The target is a DNA-binding helix-turn-helix protein from Leptospira.

Target sequence: MKTQTPGQRIKFIRTEGLGRKLNQEEFATSIFLSQSQLSKLENDETEVSEQTAFVIEVVHGYKMDWVLKGKGSKHPLKEEIKEDLVNKFEALDRLFRKMEYYPKSKKSFDSYFKLSDKKREAVDLIIHCLLGE

Starting binder sequence: GLTPEEALREFLLIFAEMRASYREYRRREREARRRGDPEGADEAFDRFVATLLRLLALVIEVERQFREQ

Computed backbone of the complex, before any changes:
Amino acid sequence: MKTQTPGQRIKFIRTEGLGRKLNQEEFATSIFLSQSQLSKLENDETEVSEQTAFVIEVVHGYKMDWVLKGKGSKHPLKEEIKEDLVNKFEALDRLFRKMEYYPKSKKSFDSYFKLSDKKREAVDLIIHCLLGE
Amino acid sequence: GLTPEEALREFLLIFAEMRASYREYRRREREARRRGDPEGADEAFDRFVATLLRLLALVIEVERQFREQ
């Protein structure tokens, strides 16, 4: 199977990479997508988001950078995944501690979530924090 | 769908739970290392991962809803 695009790499994971072939509905459910959303991703009709790639790493053990960019090892060791998750959590926790100590920053964060035109940007901010940029 | 205020409240609740489960994981990891028990913190790590997955599910759902608006 070709794995030159993120969609091809996701399809590889679903059909060959987990020790059995999963149908699209089953695999999509495991990563919080509809079957239709997964089908579009696998066919390269929509871009794979960083949050979706990270969920695949957490749930199925494939590195998000490999899913997104084709770079590096497909399968990190179990301890590499643990270290990656620990580091990402600690970065997010550090950000939230700053917000706890700087009420002006927390107020800006609250305001950001209340602005409907900025809802997408708020989700992006949280995801960047989780992923460590 | 969730309002922005509801989404933030839910996020903060899950994050607090994640922080607590992380502290428990680290405590058990240190204990397991002292005992030479390589699997002694696995259950606590899995609980931490479960809270992370709940947080990610919320993020994905919020992003989906906001794109439709």

All structures and outcomes described here are computed predictions, not experimental measurements.

## Trial 1: Phe45→Asn

With the starting design as the baseline, Phe45→Asn sharply lowers predicted affinity. Phe45, in the binder's second helix, rests against target Lys82, whereas the mutant has no reliable pose. A small amide probably cannot replace the ring's nonpolar surface.

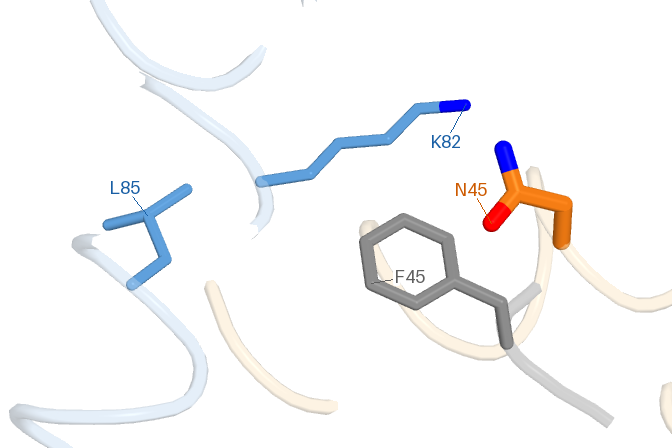
Phe45→Asn near target Lys82 and Leu85, with the old side chain gray, the new one orange and target residues blue. The close-ups each come from a single predicted structure, whose polar contacts are dashed; the text goes by what most predictions agree on, which may be fewer bonds.

## Trial 2: Arg26→Phe

Predicted binding by the Arg26→Phe variant trails that of the working design, still the starting sequence. Arg26, in the first helix, only grazes target Val86 and Glu90, yet its replacement leaves the pose uncertain. Positive charge near Glu90 may matter more than this light contact suggests.

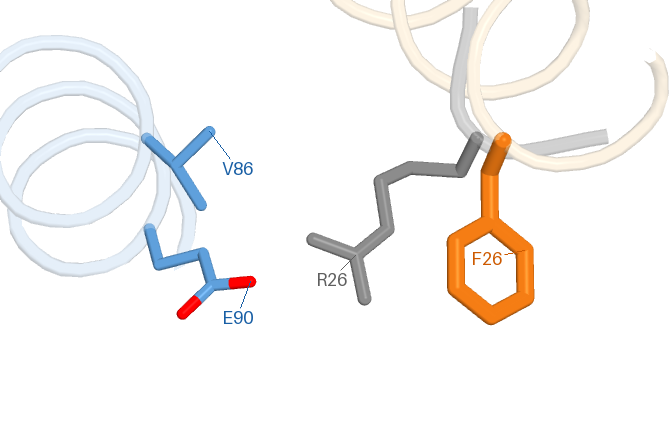
Arg26→Phe near target Val86 and Glu90.

## Trial 3: Val59→Asn

After Val59→Asn, the binder shows a predicted gain in affinity, and this variant becomes the working design. Both side chains lie against target Ile127, while binder Leu12 loses target Phe96 and binder Phe15 loses target Asp93. These contacts do not explain the gain, though an amide may suit nearby target Gln51.

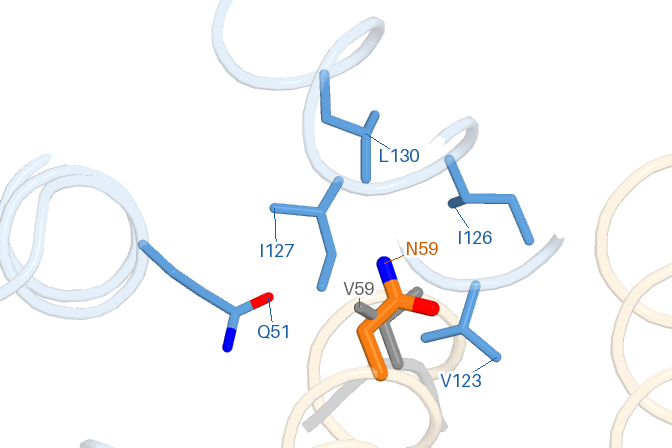
Val59→Asn among target Gln51, Val123, Ile126, Ile127 and Leu130.

## Trial 4: Asn59→Ile + Arg67→Lys

With Asn59→Ile + Arg67→Lys, predicted binding weakens. Ile59 trades target Ile127 for Gln51, which binder Ile60 no longer touches, and Lys67 loses the arginine's faint contact with target Gln37. A polar residue may be preferable at 59, but the two mutations cannot be judged separately. Asn59 stays.

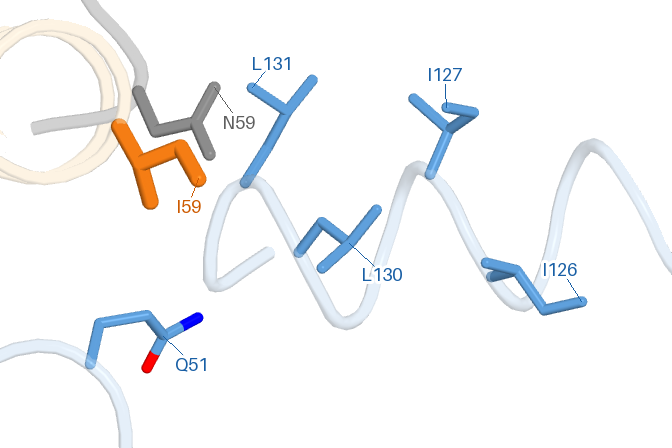
Asn59→Ile among target Gln51, Ile126, Ile127, Leu130 and Leu131.

## Trial 5: Phe11→Leu + Arg67→Gln

Relative to the working design, Phe11→Leu + Arg67→Gln lowers predicted affinity. Phe11, in the first helix, lies against target Phe96 and Ile126; neither Leu11 nor Gln67 keeps a stable contact. The binder shifts, forming new salt bridges but pulling its Phe15 off target Phe89 and Leu92. Leucine may lack the necessary reach, although Gln67 could also contribute.

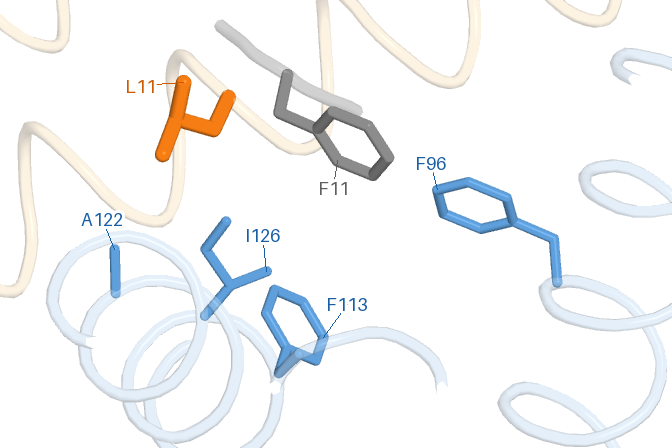
Phe11→Leu near target Phe96, Phe113, Ala122 and Ile126.

## Trial 6: Phe15→Tyr

Modelled binding by the Phe15→Tyr variant falls below that of the working design. Tyr15 retains target Leu92 and Phe96 and adds a hydrogen bond to Asp93, but gives up Phe89. The new bond may not repay the cost of placing a hydroxyl in this largely nonpolar patch.

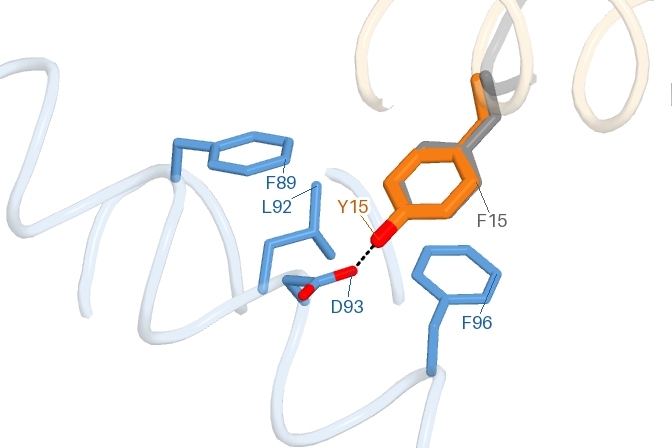
Phe15→Tyr among target Phe89, Leu92, Asp93 and Phe96.

## Trial 7: Phe11→Asp + Leu56→Ala

After Phe11→Asp + Leu56→Ala, the binder is predicted to lose affinity. Asp11 makes no lasting contact with the target. Where Leu56 covers target Phe54 and Val55, alanine only brushes Val55, and the binder moves. Both mutations remove hydrophobic surface, so either could be responsible.

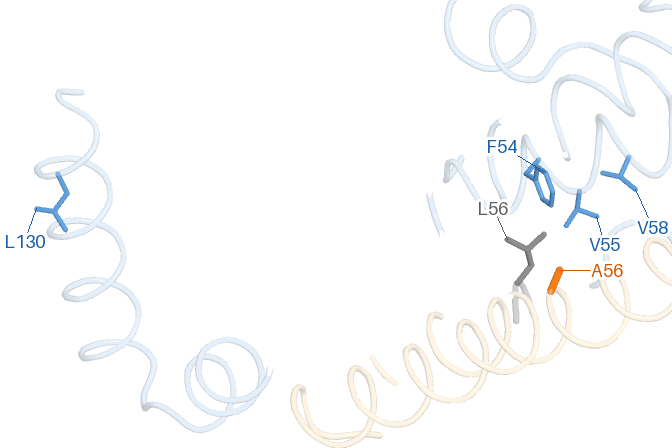
Leu56→Ala near target Phe54, Val55, Val58 and Leu130.

## Trial 8: Phe11→Tyr

With Phe11→Tyr, computed binding weakens. The ring keeps target Ile126 but exchanges Phe96 for Val123; elsewhere, some contacts form while binder Leu52 loses target Val58. This single mutation suggests that aromatic character alone is insufficient at 11, where an unsubstituted ring seems to fit better.

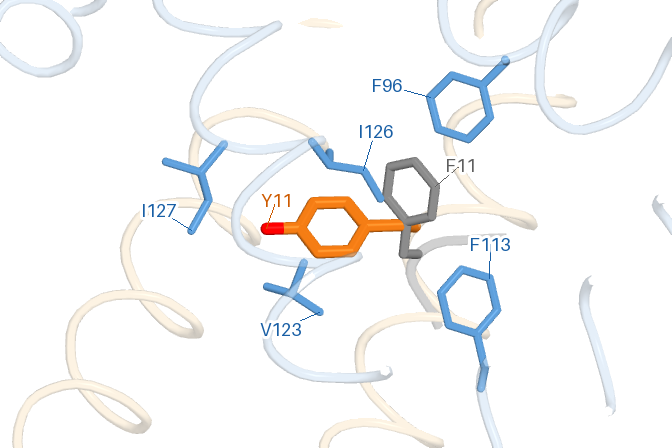
Phe11→Tyr among target Phe96, Phe113, Val123, Ile126 and Ile127.

## Trial 9: Arg9→Phe

Against the working design, Arg9→Phe reduces predicted affinity. Neither side chain at this first-helix position touches the target consistently, so the contacts offer no explanation. The working design still carries only Val59→Asn.

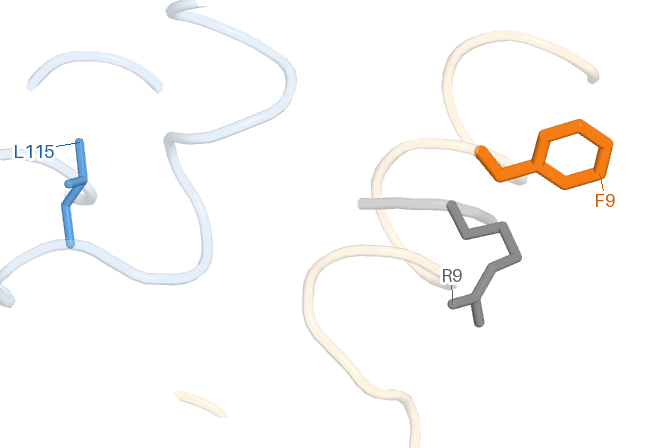
Arg9→Phe near target Leu115.

## Trial 10: Leu52→Phe

Predicted binding by the Leu52→Phe variant surpasses that of the working design, and the mutation is kept. Leu52, midway along the second helix, meets target Val58 and Leu85. As the pose adjusts, Phe52 leaves Val58, retains Leu85 and reaches Phe54, Lys88 and Phe89. The larger ring appears to fill this hydrophobic site more completely.

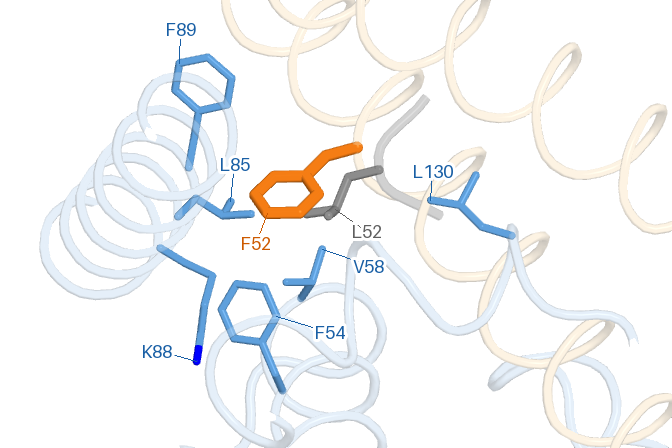
Leu52→Phe among target Phe54, Val58, Leu85, Lys88, Phe89 and Leu130.

## Trial 11: Phe15→Leu + Met18→Thr

After Phe15→Leu + Met18→Thr, the binder is expected to gain affinity, and both mutations join the working design. Phe15 presses on target Leu92 and Phe96, whereas Leu15 only skims Phe89, Asp93 and Phe96. Thr18 preserves methionine's contact with target Phe89. The binder resettles, bringing its Phe52 onto target Leu92. Smaller side chains may make room for that ring, but neither mutation can be credited alone.

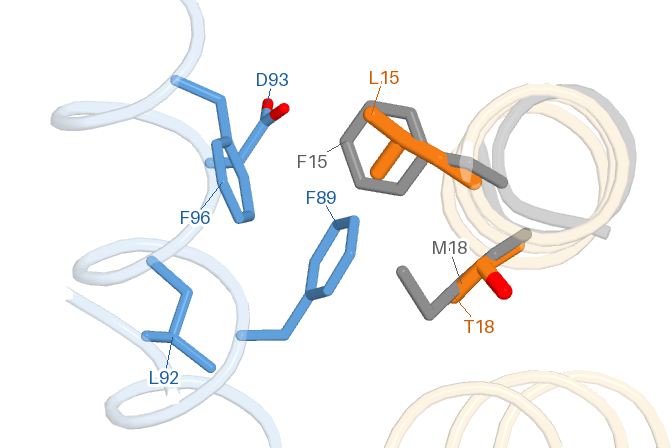
Phe15→Leu + Met18→Thr beside target Phe89, Leu92, Asp93 and Phe96.

## Trial 12: Phe52→Asp

With Phe52→Asp, predicted binding weakens greatly. Phe52 nestles among target Leu85, Lys88, Phe89 and Leu92, while the aspartate variant cannot be placed with confidence. Burying a short, charged side chain here is probably costly, even with a lysine nearby.

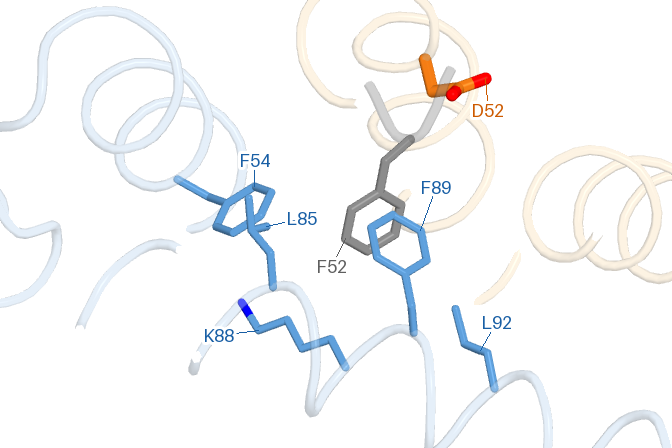
Phe52→Asp among target Phe54, Leu85, Lys88, Phe89 and Leu92.

## Trial 13: Tyr22→Leu + Pro38→Glu

Compared with the working design, Tyr22→Leu + Pro38→Glu lowers predicted affinity severely. Tyr22 spans target Val86, Phe89 and Glu90 and hydrogen-bonds to Glu90; leucine keeps only Phe89. The pose shifts, breaking the salt bridge between binder Arg26 and target Glu90. Losing tyrosine is the likelier cause, since position 38 has no stable target contact, but replacing proline could disturb the binder's loop.

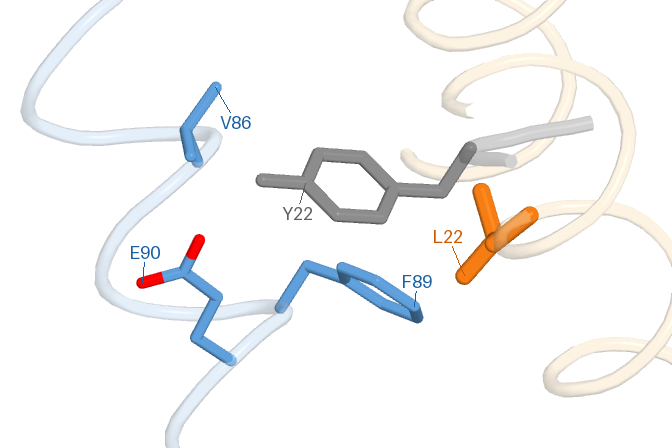
Tyr22→Leu beside target Val86, Phe89 and Glu90.

## Trial 14: Arg64→Asn

Predicted binding by the Arg64→Asn variant resembles that of the working design. Arg64, late in the second helix, only just reaches target Gln37, whereas Asn64 lies against it and forms a hydrogen bond. Binder Phe52 meanwhile loses target Leu92, possibly offsetting the added contacts. Arg64 is retained.

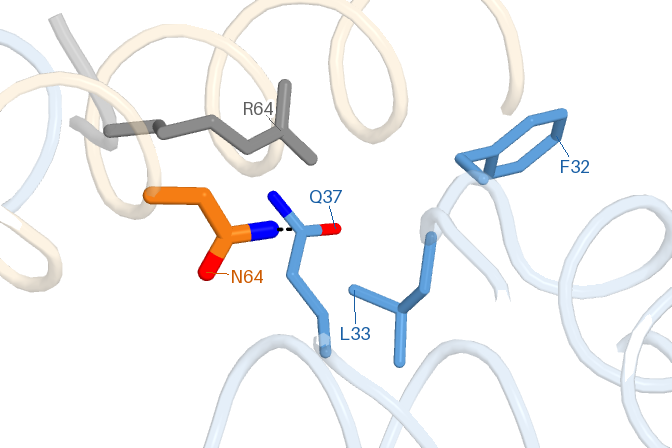
Arg64→Asn near target Phe32, Leu33 and Gln37.

## Trial 15: Glu61→Arg

After Glu61→Arg, predicted affinity is on a par with the working design. The pose shifts, but neither side chain engages the target steadily, which may explain why reversing the charge is tolerated. Glu61 stays.

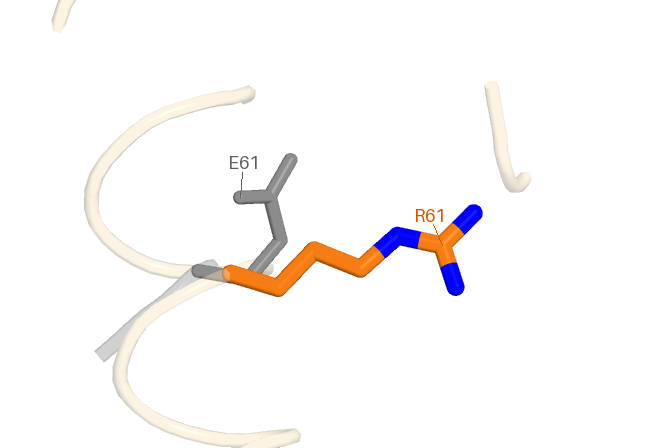
Glu61→Arg, with no target residue close enough to be drawn.

## Trial 16: Ala57→Gly

With Ala57→Gly, predicted binding holds steady. Alanine's methyl group rests on target Phe32, which glycine scarcely reaches. That small contact appears dispensable, but the mutation offers no advantage and is not adopted.

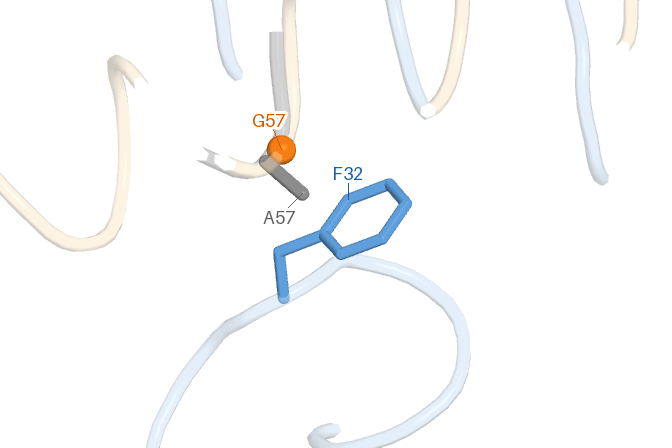
Ala57→Gly beside target Phe32.

## The final design

The best design is that of trial 11, carrying Phe15→Leu + Met18→Thr + Leu52→Phe + Val59→Asn. Its interface is modelled confidently, and its predicted binding far exceeds that of the starting design.

Final binder sequence: GLTPEEALREFLLILAETRASYREYRRREREARRRGDPEGADEAFDRFVATFLRLLALNIEVERQFREQ

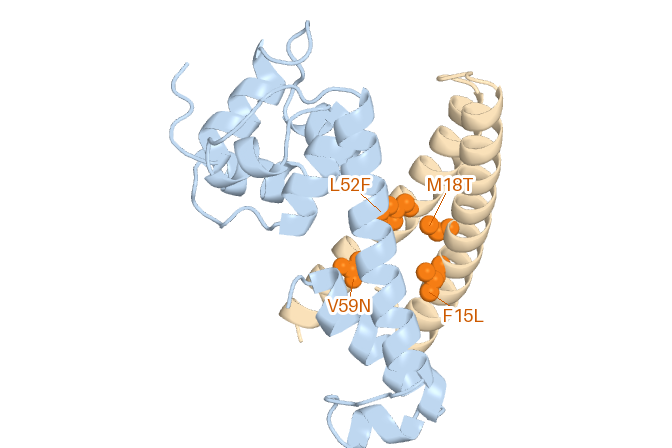
The final complex, with the target pale blue, the binder pale orange and side chains that differ from the start as orange spheres.

## What the target wants

The predictions favor a hydrophobic, aromatic core with selected polar partners around it. Binder Phe52 fills the site formed by target Leu85, Lys88, Phe89 and Leu92. Binder Phe45 covers target Lys82 and Leu85, and binder Phe11 meets target Phe96. Leu15 and Thr18 are favored as a pair. Binder Phe48 against target Phe89, and Leu53, Leu56 and Ile60 across target Phe32, Phe54 and Val55, extend the packing, though none is tested alone.

Among polar contacts, the models favor binder Tyr22 and Arg26 facing target Glu90, and binder Asn59, which hydrogen-bonds to target Gln51 in the final complex. Further, untested salt bridges join binder Arg19 to target Asp93 and Glu100, and binder Asp42 to target Lys78 and Lys82.

The substitutions tried at binder positions 57, 61 and 64 make little predicted difference. The predictions disfavor small polar or charged residues at 45 and 52, tyrosine at 11 or 15, and phenylalanine in place of Arg9 or Arg26.